The target is a transglutaminase-like domain-containing protein from Alcaligenes faecalis. Its site combines a hydrophobic patch, formed largely by helices, with acidic residues around the edge.

Target sequence: MLDELHVNLQPLEDCDFECDGMTYAIATALERAGITHRRMVGHVYWNPGQDVIDPHCWIELANGVVIDFRLRMWVGDDDAVPHGVFRVQPNDLLYVGQEQTTELPSWEVLEIMTDERLSQLRLYMPEAIR

The starting design, a 78-residue minibinder: RRERMERLREIYHEVQRRAREAGVSRRDRQIIFRAGLAAFGFNPGGEFTPEDAERFREILERIMDPEEAREVLEELAR

Modelled complex:
Amino acid sequence: MLDELHVNLQPLEDCDFECDGMTYAIATALERAGITHRRMVGHVYWNPGQDVIDPHCWIELANGVVIDFRLRMWVGDDDAVPHGVFRVQPNDLLYVGQEQTTELPSWEVLEIMTDERLSQLRLYMPEAIR
Amino acid sequence: RRERMERLREIYHEVQRRAREAGVSRRDRQIIFRAGLAAFGFNPGGEFTPEDAERFREILERIMDPEEAREVLEELAR
């Protein structure tokens, strides 16, 4: 179920965006699809006691689900590091932050900056999050 | 203006392509993204500051010839 949302968001994964641009694009797509979410900014503890990523941006969905395509850029390109759409497991990874309620760029601007990848997306609410 | 938006599209993606090839840092790629947003008219509250603009110029001079960097800066400032 979460894998399906990840697959559907995959056209955005290779955009020349870091975490901030990625959350803009993903949030805009989720809003168009009517999927409830929060844009988050804060810091992330990876492998407790070793790494702090600050600042970092991510998307939160219901039931502890996070969307984060840019964590591996900081902590390593390793299969053990969560990537995509996943439920956070508290022993390895802790997101600490607050919701951003600031304005999003327009669909038109993000469509241009994603090289028309936003219009390729087809999203719907995953059953696992209902 | 359609012509300007298309030119900005070409410039933005060329800058990002060169930055990717040059392996610029995460923070510098965020500066490029914000410069792109500002050029497209999205800069609420002045979040892309004069300090960010100076950093963007430094990034451009690192990834392209000084003349190219100047041309990019002039196009984005129009």

All structures are computed, and each outcome reflects a model's rating of the interface rather than a measurement. Every variant is compared with the template, the best design so far.

The binder's His13, in helix 1, hydrogen-bonds to the backbone of target Ile112 and touches Met113; its Arg26, in helix 2, lies against target Glu18 and Trp74. Is H13R/R26Y predicted to make the binder stick better?

No, predicted binding worsens. Tyr26 adds target Met73, but Arg13 only grazes target Asp115, and binder Gln16 loses target Asp16. Lost hydrogen bonds may be responsible, though neither edit is isolated.

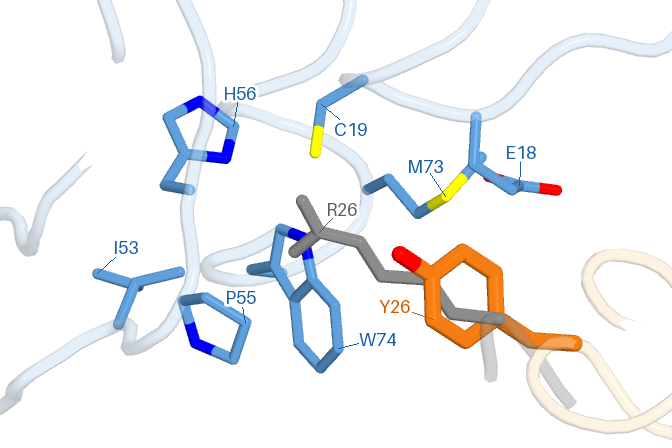
R26Y near target Glu18, Met73 and Trp74, with the old side chain gray, the new one orange and target residues blue. Each close-up shows one of several predicted models, with close polar atoms joined by dashes; the text goes by what most predictions agree on, which may be fewer bonds.

The binder's loop residue Phe42 rests on target Glu103, Leu104 and Pro105. How does the F42V variant compare with the template?

It is predicted to bind more weakly. Valine reaches only Pro105, so it is probably too short to cover this loop.

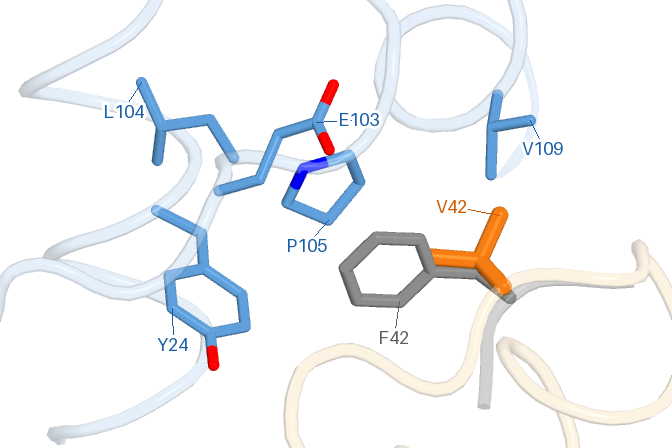
F42V with target Glu103, Leu104 and Pro105.

In helix 2, binder Arg29 forms salt bridges with target Asp16 and Glu18, while Phe33 nestles against target Phe17, Gly21, Tyr24 and Met113. Is R29V/F33W an upgrade or a downgrade?

A predicted downgrade. Trp33 keeps the same neighbours, but Val29 merely touches target Asp16. Removing a positive charge beside two carboxylates is a plausible cost.

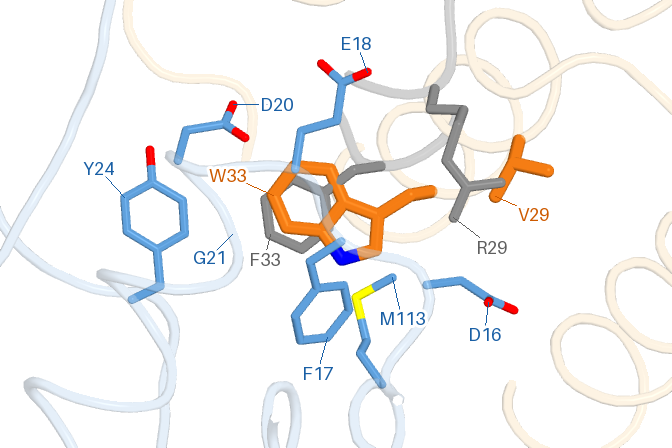
R29V/F33W among target Asp16, Phe17, Glu18 and Tyr24.

Binder Tyr12, in helix 1, leans on target Met113. Does Y12W push predicted affinity up or down?

Neither direction, it seems. Tryptophan also meets Met113, while binder His13 loses that contact. The larger ring apparently adds little.

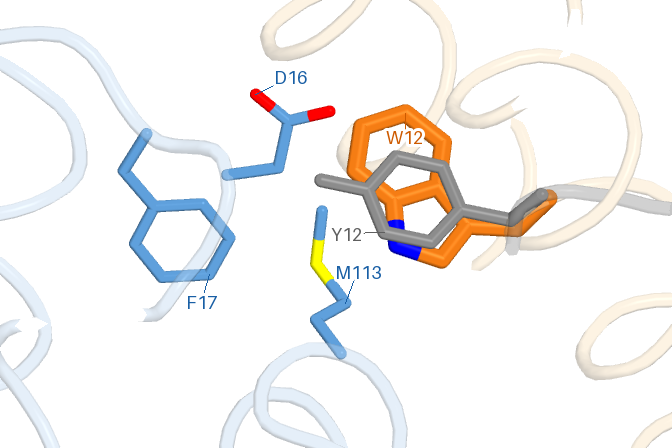
Y12W beside target Phe17 and Met113.

Binder Arg29 pairs with target Asp16 and Glu18, and Phe33 sits over target Gly21 and its neighbours. Would R29V/F33Y be expected to raise or lower binding?

Lower it, most likely. The salt bridges go again, and Tyr33 loses target Tyr24. The shared R29V is the natural suspect, although both replacement rings could also fit poorly.

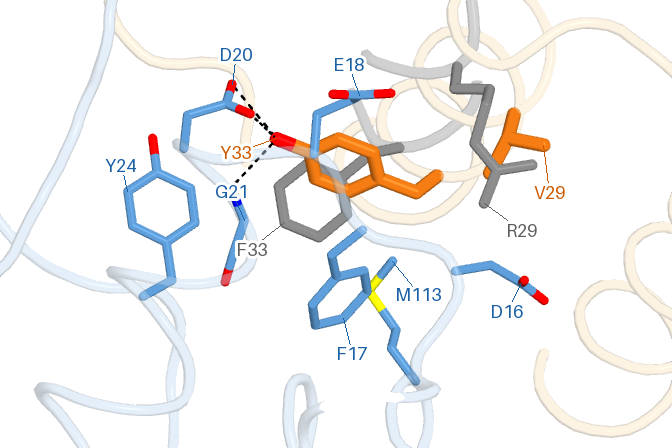
R29V/F33Y among target Asp16, Glu18, Gly21 and Tyr24.

Binder Phe40, in helix 2, covers target Val109, Ile112 and Met113. Does F40R improve predicted binding?

No, it makes it far worse. The model cannot place the binder with confidence, probably because a charged group suits this greasy surface badly.

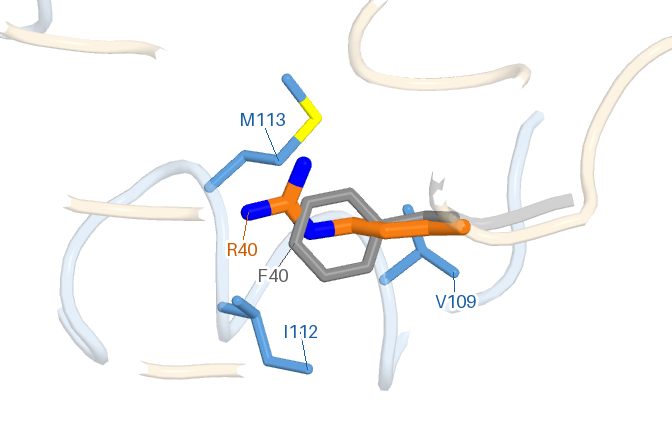
F40R facing target Val109, Ile112 and Met113.

Binder Met5, in helix 1, just brushes target Ile112. How does the M5K variant bind relative to the template?

About equally, by prediction. Lysine lies along Ile112 and forms a salt bridge with target Glu108. An exposed ion pair may barely repay the cost of shedding water.

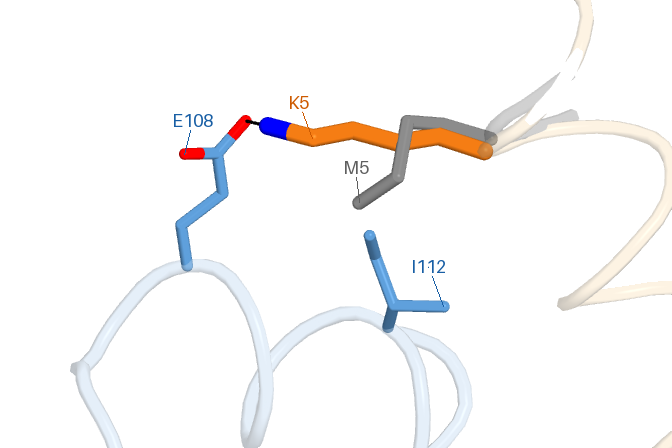
M5K beside target Glu108 and Ile112.

Binder His13 bonds to the backbone of target Ile112, and Phe40 contacts target Val109, Ile112 and Met113. Is H13R/F40L a step up or down?

A step down in predicted binding. Arg13 trades its backbone bond for a salt bridge with target Asp115, and Leu40 misses Met113. Both variants carrying H13R fall behind, which casts suspicion on that edit.

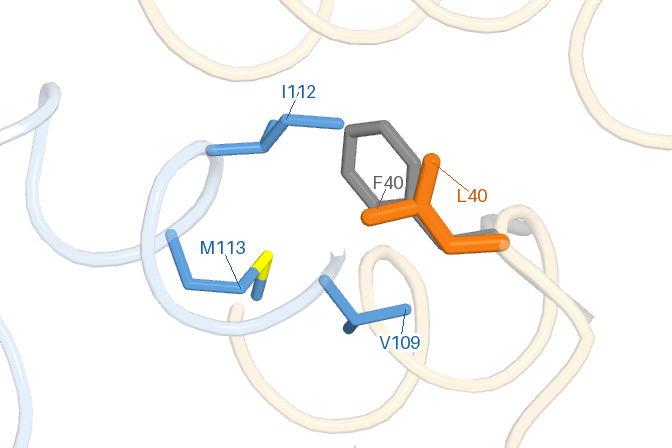
F40L against target Val109, Ile112 and Met113.

Binder Tyr12 and Phe33 both touch target Met113, with Phe33 also meeting Phe17, Gly21 and Tyr24. Which way does Y12M/F33M move predicted affinity?

Sharply down, and no reliable binding arrangement emerges. Flexible methionines may not replace the broad, rigid faces of two rings, but their separate effects are unknown.

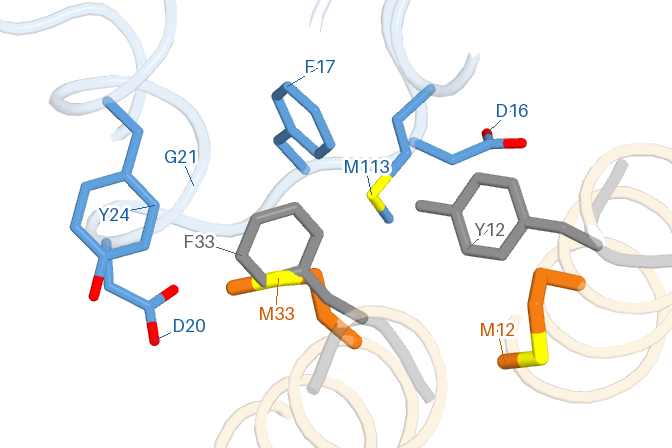
Y12M/F33M near target Phe17, Tyr24 and Met113.

Binder Gln16, in helix 1, hydrogen-bonds to the backbone of target Asp16; Gln30, in helix 2, lies against target Glu18 and Asp20. Would Q16R/Q30M be expected to raise or lower binding?

Raise it, most likely, and this variant becomes the template. Arg16 forms a salt bridge with target Asp16, while Met30 keeps glutamine's neighbours. This comparison alone cannot apportion the credit.

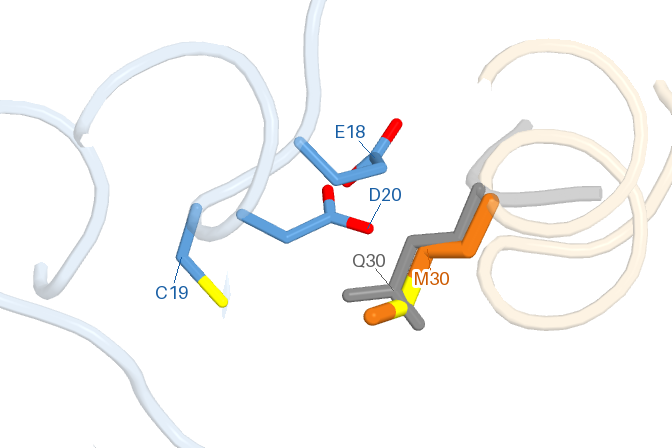
Q30M beside target Glu18, Cys19 and Asp20.

Binder Leu37, in helix 2, contacts target Tyr24, Pro105 and Met113, next to Phe40 on target Val109, Ile112 and Met113. Is L37R/F40I predicted to stick better?

No, far worse, with the binder's placement left uncertain. Burying arginine in the hydrophobic patch is a likely cause, though branched isoleucine may contribute.

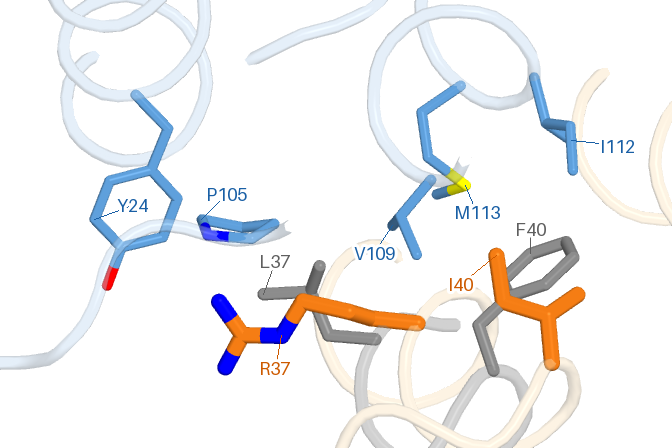
L37R/F40I near target Tyr24, Pro105, Ile112 and Met113.

Binder Leu37 meets target Tyr24, Pro105 and Met113, and Phe42 spans target Glu103 to Pro105. How does L37M/F42L compare with the template?

It is predicted to bind much more weakly. Met37 retains its partners, while Leu42 touches target Pro105 and Val109 but leaves Glu103 and Leu104. As with valine, losing the ring may matter, although the contacts hardly explain so large a drop.

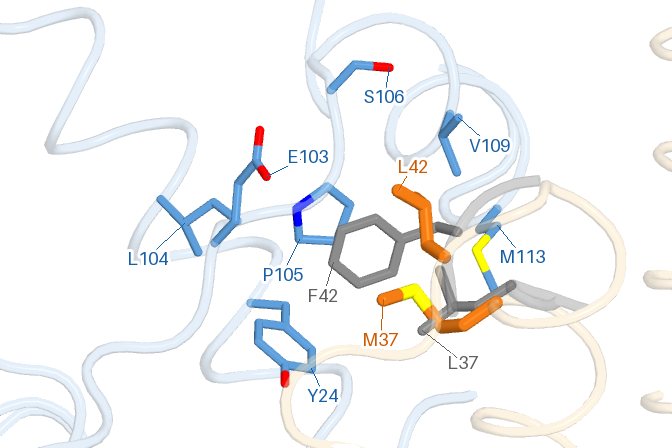
L37M/F42L near target Tyr24, Leu104, Pro105 and Val109.

The template's Arg16 forms a salt bridge with target Asp16. Is R16Q an upgrade or a downgrade?

A predicted upgrade, and the new template. Glutamine still touches Asp16, and binder Tyr12 now hydrogen-bonds to that residue's backbone. Only Q30M separates this design from the start, so methionine earns the earlier credit, for reasons its contacts do not reveal.

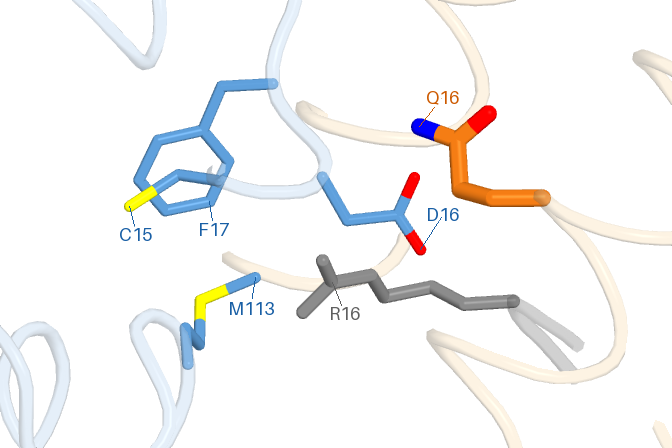
R16Q beside target Asp16 and Phe17.

Binder Met5 now touches target Glu108, Val109 and Ile112, while Phe40 covers target Val109, Ile112 and Met113. Does M5R/F40L push predicted affinity up or down?

Up, and both edits carry forward. Arg5 forms a salt bridge with Glu108, Leu40 keeps the ring's partners, and binder His13 and Gln16 regain their bonds to the target backbone. The helices may seat better, but neither edit is tested alone.

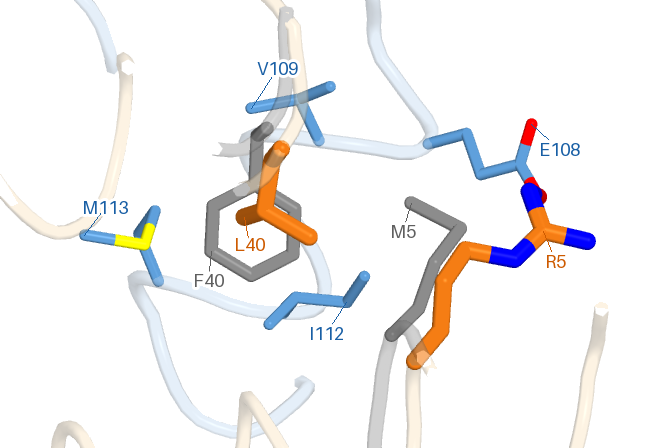
M5R/F40L with target Glu108, Val109, Ile112 and Met113.

Binder His13 now hydrogen-bonds to target Asp16 and the Ile112 backbone, and Arg26 pairs with target Glu18. Would H13F/R26T be expected to raise or lower binding?

Lower it greatly. Phe13 sits against target Asp16 and Asp115 without hydrogen bonds, and Thr26 touches Glu18 without a salt bridge. Both losses probably leave acidic groups less well satisfied.

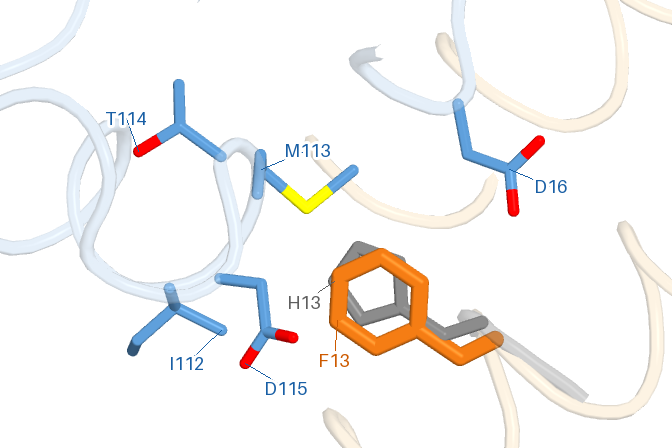
H13F among target Asp16, Ile112 and Asp115.

In helix 1, binder Arg5 and Arg9 flank target Ile112 and pair with Glu108 and Asp115, respectively. Does R5A/R9N improve predicted binding?

No, it becomes far worse. Asn9 bonds to the Ile112 backbone, but Ala5 scarcely reaches the target. Both salt bridges vanish, as does binder His13's bond to Ile112, suggesting that the arginines help anchor this helix.

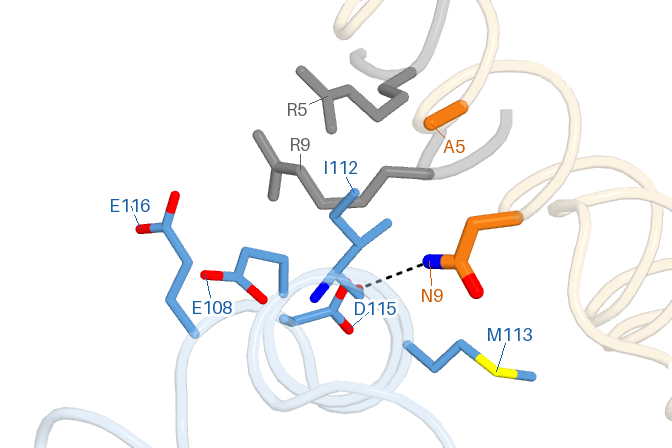
R5A/R9N near target Glu108, Ile112 and Asp115.

Binder Arg5 pairs with target Glu108, while Tyr12 touches target Met113 and bonds to the Asp16 backbone. How does R5K/Y12N compare with the template?

It is predicted to bind much more weakly. Lys5 touches Ile112 without the salt bridge, and Asn12 loses the hydrogen bond and nearly all contact with Met113. Lysine was tolerated earlier, so the missing ring is the likelier cause.

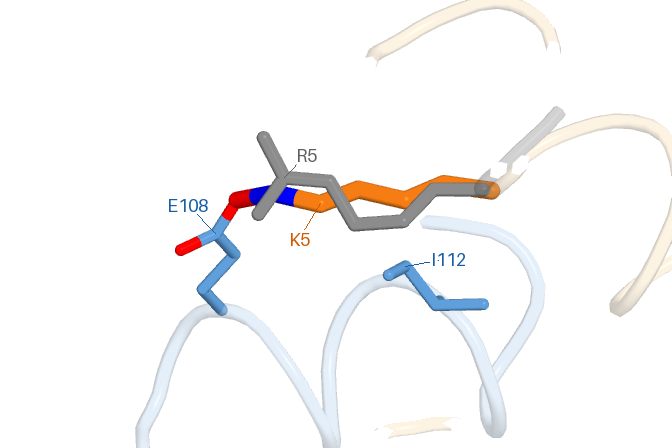
R5K beside target Glu108 and Ile112.

The best design carries M5R/Q30M/F40L. It has a confidently modelled interface and is predicted to bind far better than the start.

Final sequence: RRERRERLREIYHEVQRRAREAGVSRRDRMIIFRAGLAALGFNPGGEFTPEDAERFREILERIMDPEEAREVLEELAR

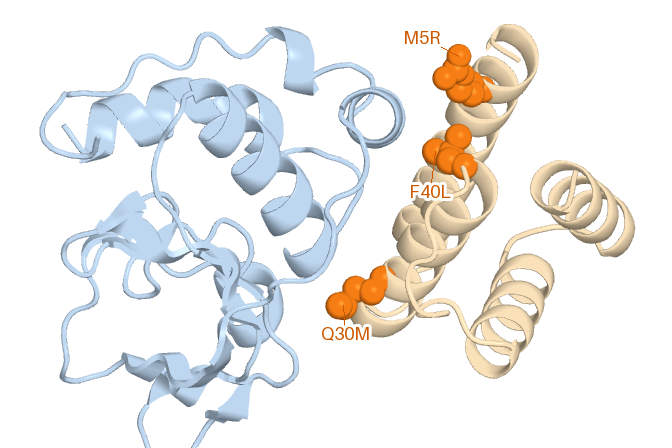
The final complex, with the target pale blue, the binder pale orange and side chains that differ from the start as orange spheres.

The predictions favor a hydrophobic centre: binder Phe33, Leu37 and leucine or phenylalanine at 40, set against target Phe17, Tyr24, Val109, Ile112 and Met113. They also favor an aromatic ring at binder position 12, Phe42 on the target loop around Pro105, and Met30 beside target Glu18 and Asp20.

Around the edge, they favor binder arginines at 5, 9, 26 and 29 facing target Glu108, Asp115 and Glu18, with His13 and Gln16 supplying hydrogen bonds to the target backbone. Much of this evidence comes from paired edits, so individual roles remain inferences. The changes to avoid are charge at binder positions 37 and 40, loss of the rings at 12, 33 and 42, and replacement of His13. An extra salt bridge is no guarantee of improvement, as binder positions 5 and 16 show.